Q: The target is a YfiR family protein from an unclassified Sulfurimonas.

Target sequence: MQIVRIAFFILLVLNAHAYESEAKLQSAIIGKIAEYITWPNDRRSSFTITILKNQMGTHFEDFYKNNTIKGKPVRIVLRDDVARAKNPEVLYVSGKNARQLPTILNTLKNQPVLTVSDMRGFAEKGGMVQIYFTGQRMRLKVNLDALEAHGLKASPHLLRFVDIVKEHN

Starting minibinder sequence: SEEEKLIRQAYIYMGNLLIDDKEAFFKSLKAIRNGDEEYIKSLDKEAEKLLKALLNSGEKKKHIDDLREFKEFMFGDDEDEEEE

Co-folded model of the target and the binder:
């Protein structure tokens, strides 16, 4: 009984840590990406990350409780609909948004909102930054034209680490 | 494969180590590069297993370079840290 309980608990802990570790890593990476981006109007006292249809539990909130972006406290906002997003600096678009992606991107047209996702094809479909794994390594795709068309500027330092892609259509 | 899964876990471990404890990241990376098995054995069992997977990999140099690139991404604007 005791040995079986210990083995089962260890397996559950290992699985939970692997999931939490990857989500925590994404949270940190998104903040660093934001440090490399310049918004055209930087007058707010906080940095807002809105998450559409959150699939990452409390990891964004937990990470940014004690961390800043561009020297500002970070406000995490959860929404199910882009129409209720109140001009965030960053919009994280979970994979649950795949069917609504064209509508989401049209709603954000010309707004200086950095769109980020791990959705397959996100950058090629008009999103700005896609996070993905290839083999063992996490990589970034950046649709630089989309980013610049919305008034955002990427530091040359970011561009050293990313695959620059073009929108397809 | 089992090795590819273990290397991915090692990348995630090292990535979070960089975020949580940058000094420990550099010590671990140095230990992998130099084959410092004594340091690696001093870690907990899970960490030892993951770092040994990197140490004994046929692509060890690639893994070290990938992890160094991630460090440059996270802290590349701090030249003082790169010169240590």
């Amino acid at each position: 009984m005791q040995i079986v309980r210990i083995a089962f608990f260890i397996l559950l802990v290992l699985n939970a840590h692997a999931y939490e570790s990857e989500a925590k890593l994404q949270s940190a990476i998104i903040g660093k990406i934001a440090e490399y981006i310049t918004w055209p109007n930087d007058r707010r006292s906080s940095f807002t990350i809105t998450i559409l249809k959150n699939q990452m539990g409390t990891h964004f909130e937990d990470f940014y409780k004690n961390n800043t972006i561009k020297g500002k406290p970070v406000r995490i906002v959860l929404r199910d609909d882009v129409a209720r997003a109140k001009n965030p600096e960053v919009l994280y678009v979970s994979g649950k948004n795949a069917r609504q992606l064209p509508t989401i991107l049209n709603t954000l047209k010309n707004q200086p909102v950095l769109t980020v996702s791990d959705m397959r094809g996100f950058a090629e479909k008009g999103g700005m930054v896609q996070i993905y794994f290839t083999g063992q390594r996490m990589r970034l795709k950046v649709n630089l034209d989309a980013l610049e068309a919305h008034g955002l500027k990427a530091s040359p330092h970011l561009l050293r680490f990313v695959d620059i892609v073009k929108e397809h259509n | 494969s089992e090795e590819e899964k273990l290397i991915r876990q090692a990348y995630i471990y090292m990535g979070n180590l960089l975020i949580d404890d940058k000094e420990a990241f550099f010590k671990s990376l140095k230990a992998i590069r130099n084959g410092d098995e004594e340091y690696i054995k001093s870690l907990d069992k899970e960490a030892e297993k993951l770092l040994k997977a990197l140490l004994n990999s046929g692509e060890k140099k690639k893994h070290i370079d990938d992890l160094r690139e991630f460090k440059e991404f996270m802290f590349g604007d701090d030249e003082d840290e790169e010169e240590e």

A: All structures and binding effects discussed here are predicted by computation, and none is measured.

Q: What does the replacement I19F do to the binder?

A: Predicted affinity falls. I19, in the binder's first helix, rests against the target's L25, A28 and F63. Phenylalanine keeps L25 and A28 but loses F63, and the binder's R8 no longer lies against the target's Q136. Both side chains are hydrophobic, so shape is the likely issue: a flat, rigid ring may fit less well than branched isoleucine. The starting design remains the baseline.

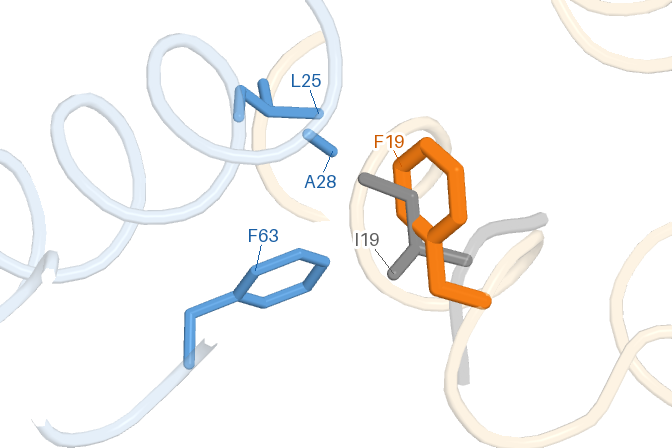
I19F beside the target's L25, A28 and F63, with the old side chain in gray, the new one in orange and target residues in blue. The close-ups each come from a single predicted structure, whose polar contacts are dashed; the description keeps to bonds found in a majority of the models.

Q: How does I7T/F73E compare?

A: This variant is a poorer predicted binder. Threonine at 7 still meets the target's Q136, as isoleucine does. F73, in the binder's fifth helix, nestles among the target's I29, K32, Y36, L140 and F161, with a backbone hydrogen bond to Y36. Glutamate keeps only F161 and forms a salt bridge with the target's R139. The pose shifts, and the binder's I19 and F70 both leave the target's L25. Putting a charge in a largely hydrophobic pocket is the probable cost, though the replacements are not separated. Neither is kept.

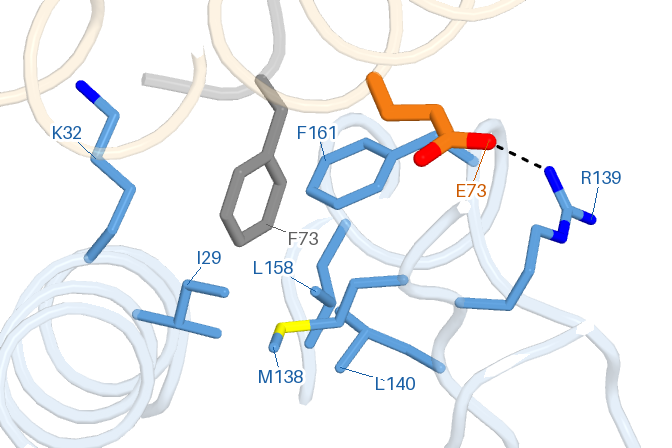
F73E with the target's I29, K32, R139, L140 and F161.

Q: And D20N/F73R?

A: It is expected to be a much weaker binder, and the baseline stands. The complex cannot be placed reliably, so only the old contacts offer clues. Asparagine lacks the charge that lets D20 form a salt bridge with the target's K24. Arginine swaps the ring at 73 for a positive group near the target's own K32 and R160. Either change could contribute.

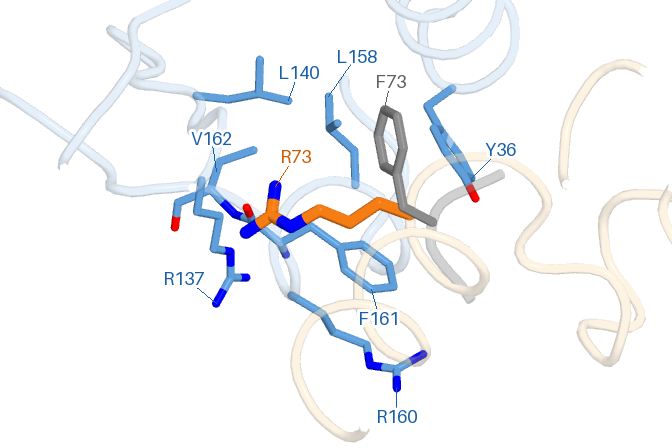
F73R laid onto the earlier design's pose, with the target's Y36, L140, R160 and F161.

Q: What comes of E48Q?

A: Predicted affinity rises, and this variant becomes the baseline. Position 48 lies in the binder's fourth helix, where neither glutamate nor glutamine touches the target consistently. The replacement removes a negative charge, but the contacts do not explain the gain.

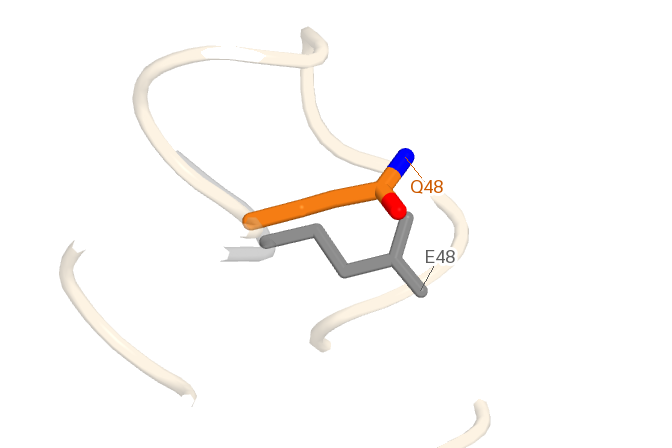
E48Q, with no target residue close enough to be drawn.

Q: What about Y11L/F73D?

A: The variant is a far poorer predicted binder and is set aside. No dependable binding arrangement emerges. In the baseline, Y11 lies against the target's Q136 and R137, and leucine offers a smaller surface there. Aspartate at 73 is short and charged, so it probably cannot fill the space the phenyl ring leaves. With both aromatic side chains gone at once, their shares of the loss are unknown.

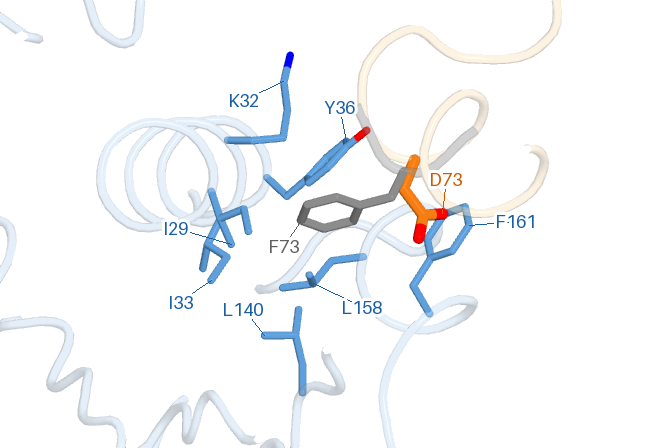
F73D laid onto the earlier design's pose, among the target's I29, K32, Y36, L140 and F161.

Q: How does R8M/F73K fare?

A: Predicted affinity falls sharply, so the baseline is unchanged. The binder's position on the target is again uncertain. In the baseline, R8 forms a salt bridge with the target's E22 and runs alongside F133 and Q136. Methionine keeps a long chain but cannot pair with E22, while lysine brings a charge to the hydrophobic site at 73. Both are plausible causes.

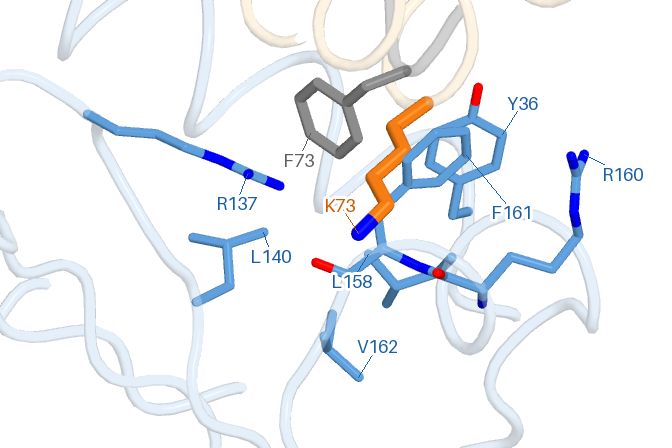
F73K laid onto the earlier design's pose, near the target's Y36, L140, R160 and F161.

Q: What does I19F do with E48Q in place?

A: It gives a much weaker expected binder and is not kept. As before, the ring touches the target's L25 and A28 but misses F63, which isoleucine reaches. The contacts do not show why the penalty is larger here, but isoleucine is favored in both backgrounds.

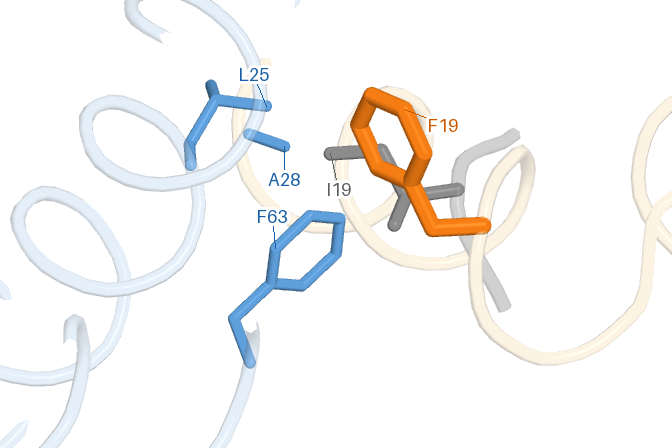
I19F in the E48Q background, with the target's L25, A28 and F63.

Q: What is the result of E4L/F73Y?

A: There is a large fall in predicted affinity, and both replacements are dropped. Position 4 only grazes the target's Q136, whether it is glutamate or leucine. Tyrosine at 73 retains the target's I29, K32, L140 and F161 but loses Y36, including the backbone hydrogen bond. The binder's E69 also comes away from F161. The pocket may have little room for an added hydroxyl, although an effect of E4L cannot be excluded.

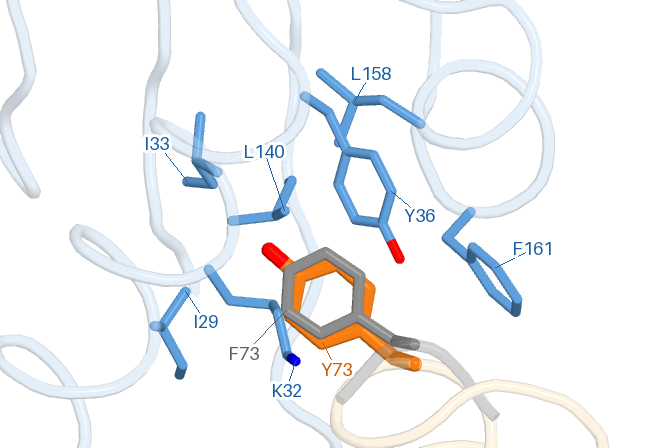
F73Y among the target's I29, K32, Y36, L140 and F161.

Q: How does Y11D/E72M turn out?

A: It is a poorer predicted binder, leaving the baseline as it is. Aspartate at 11 gives up tyrosine's packing against the target's Q136 and R137 and forms a salt bridge with R137. Meanwhile the binder's E69 loses its own bridge to R137, so the new ion pair may simply displace an old one. Methionine at 72 touches the target's F161 as glutamate does. Elsewhere, the binder's M74 gains the target's A28, while R8 loses Q136.

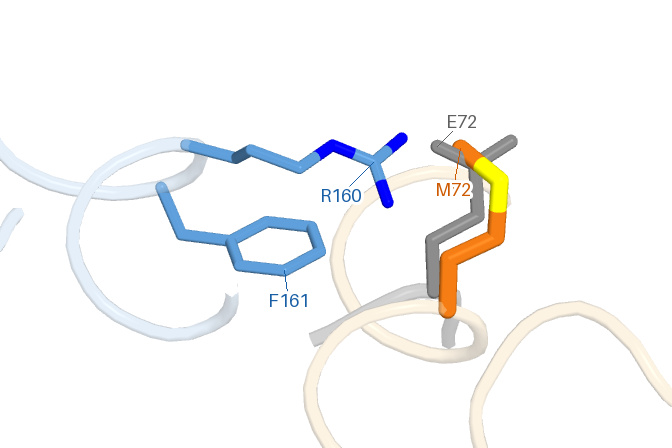
E72M next to the target's R160 and F161.

Q: And F70I/D77W?

A: This variant is expected to bind far more weakly and is discarded. F70, in the fifth helix, covers the target's L25, I29 and M138, while D77, in the following loop, forms a salt bridge with the target's R160. Neither new side chain holds a lasting contact. Isoleucine is probably too short to span that patch, and tryptophan has no charge to offer R160.

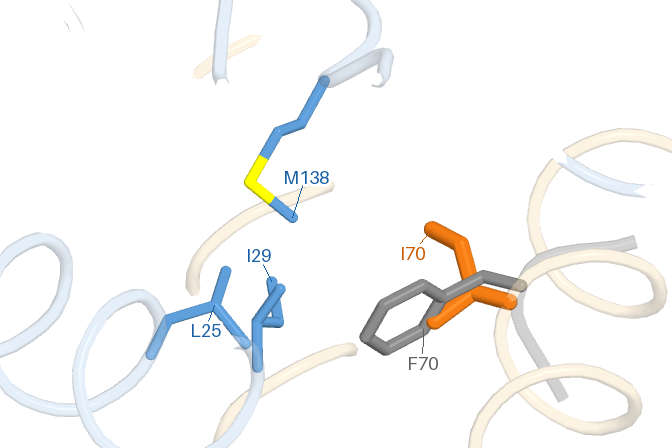
F70I with the target's L25, I29 and M138.

Q: What happens with N16L/M74W?

A: The result is a better predicted binder, and both replacements enter the baseline. N16 makes a hydrogen bond to the backbone of the target's S21; leucine trades it for packing against S21, K24 and L25. M74 contacts the target's K32, and tryptophan extends that to A28 and I29 while keeping the backbone hydrogen bond to K32.

The neighbors adjust too. The binder's I12 gains the target's L25 and F133, and F73 gains a backbone hydrogen bond to H157, while I19 loses L25 and A28, and F70 loses L25. Fuller nonpolar coverage of this target helix probably helps, but neither replacement can be credited alone.

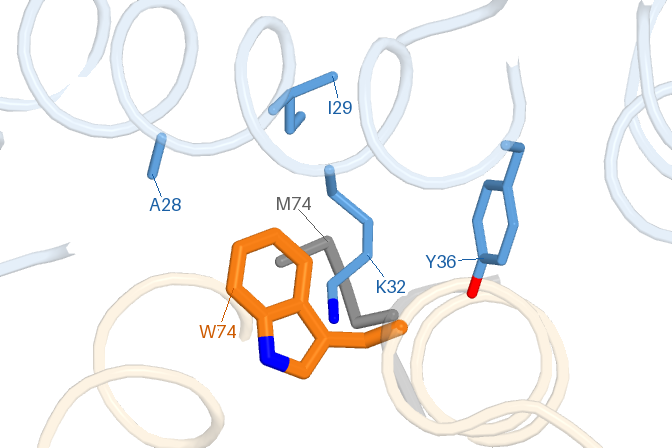
M74W with the target's A28, I29, K32 and Y36.

Q: What does I12Q do?

A: Predicted affinity drops steeply, and isoleucine stays. I12 sits against the target's S21, E22, L25 and F133. Glutamine only brushes A18, S21 and E22, abandoning both hydrophobic partners. The binder's R8 also loses F133, Y11 loses R137, and D66 loses its salt bridge with R137. This suggests that a nonpolar side chain at 12 helps seat the surrounding interface.

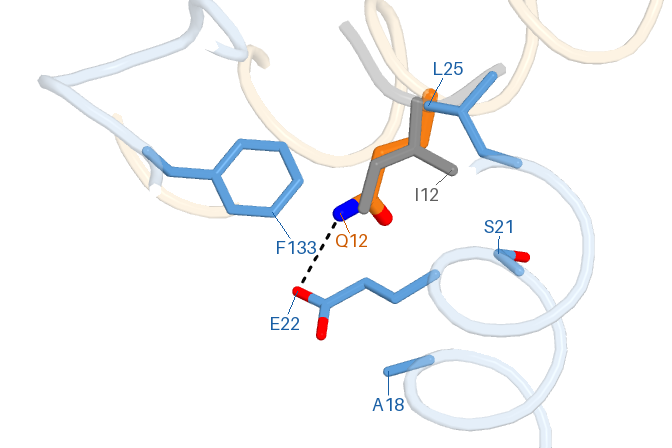
I12Q with the target's A18, S21, E22, L25 and F133.

Q: How about D66Y?

A: Predicted affinity is essentially unchanged, so the baseline keeps aspartate. D66, in the fifth helix, lies against the target's R137 and forms a salt bridge with it. Tyrosine preserves the packing and exchanges the bridge for a hydrogen bond to the backbone of the target's M138. The two interactions seem to be worth about the same.

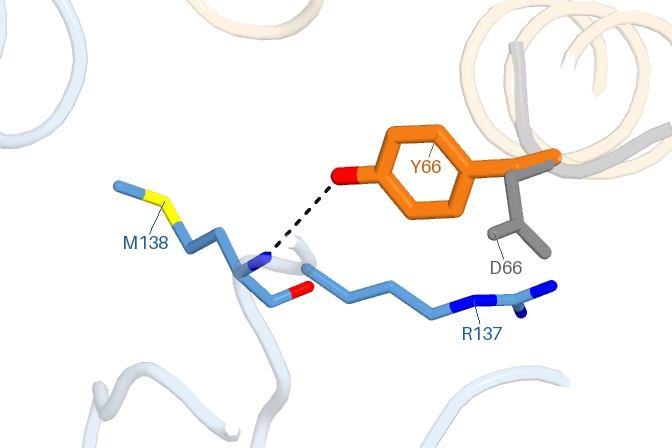
D66Y beside the target's R137 and M138.

Q: What is the effect of I12V/G15A?

A: The variant is expected to be a stronger binder and takes over as the baseline. Valine, though smaller than isoleucine, still reaches the target's S21, E22, L25 and F133. G15 scarcely meets L25, whereas alanine's methyl group settles against it. The binder's F73 loses the target's I29. Alanine also favors a helix more than glycine does, so the gain could reflect closer packing, a steadier first helix or both. The individual contributions are unresolved.

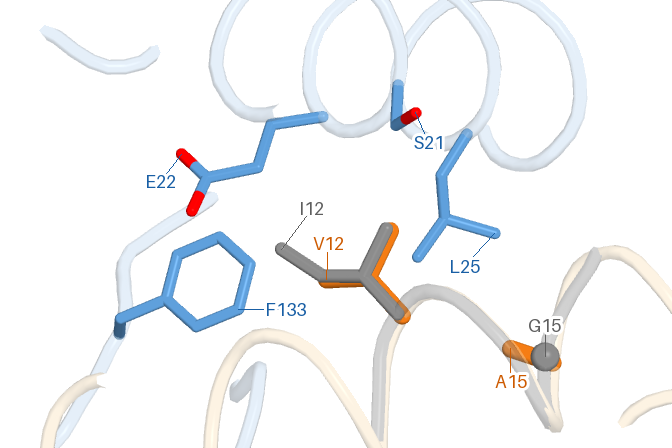
I12V/G15A with the target's S21, E22, L25 and F133.

Q: And R8F?

A: It makes a much poorer predicted binder and is not adopted. Phenylalanine touches the target's E22 and F133 but loses arginine's salt bridge with E22 and its contact with Q136. The binder's V12 loses F133, and F73 trades the target's L140 for L158. Since this replacement is made alone, it is the clearest sign that position 8 benefits from a long, positively charged side chain.

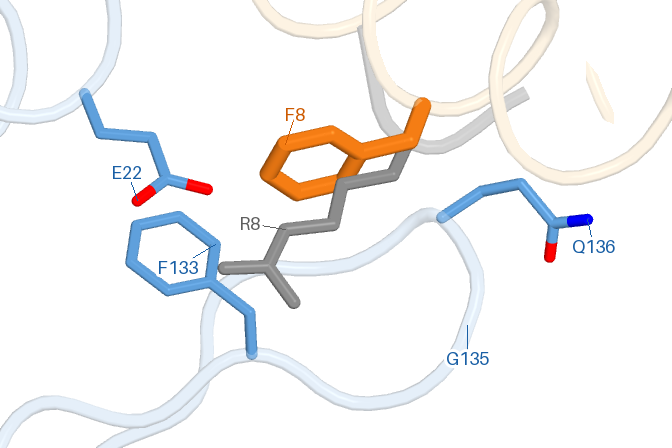
R8F with the target's E22, F133, G135 and Q136.

Q: Which design is best overall?

A: The one carrying I12V/G15A/N16L/E48Q/M74W. It is a far better predicted binder than the start, and its interface is modelled with confidence.

Its sequence is: SEEEKLIRQAYVYMALLLIDDKEAFFKSLKAIRNGDEEYIKSLDKEAQKLLKALLNSGEKKKHIDDLREFKEFWFGDDEDEEEE

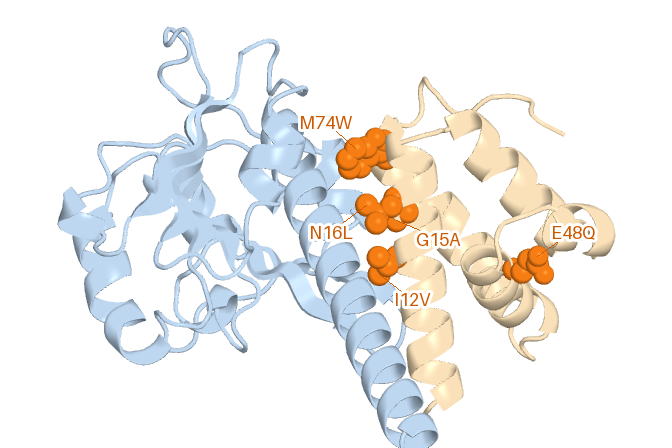
The whole final complex, with the target in pale blue, the binder in pale orange and the side chains that differ from the start as orange spheres.

Q: What does this target want from a binder?

A: The predictions favor two helices presenting closely fitted nonpolar side chains, edged by salt bridges. On the binder's first helix, that means valine at 12, alanine at 15 and leucine at 16 around the target's L25, isoleucine at 19 against F63, and tyrosine at 11 along Q136 and R137. On the fifth, it means phenylalanine at 70 against the target's I29, phenylalanine at 73 among K32, Y36, L140 and F161, and tryptophan at 74 over A28, I29 and K32. Several of these preferences rest on paired replacements.

At the edges, the binder's R8 pairs with the target's E22, D20 with K24, D66 and E69 with R137, and D77 with R160. Position 66 also accepts tyrosine, and glutamine is favored at 48, away from the interface.

The predictions argue against phenylalanine at 8 or 19 and glutamine at 12. They also discourage a charge or tyrosine at 73: every such variant has lower predicted affinity, though each carries a second replacement as well.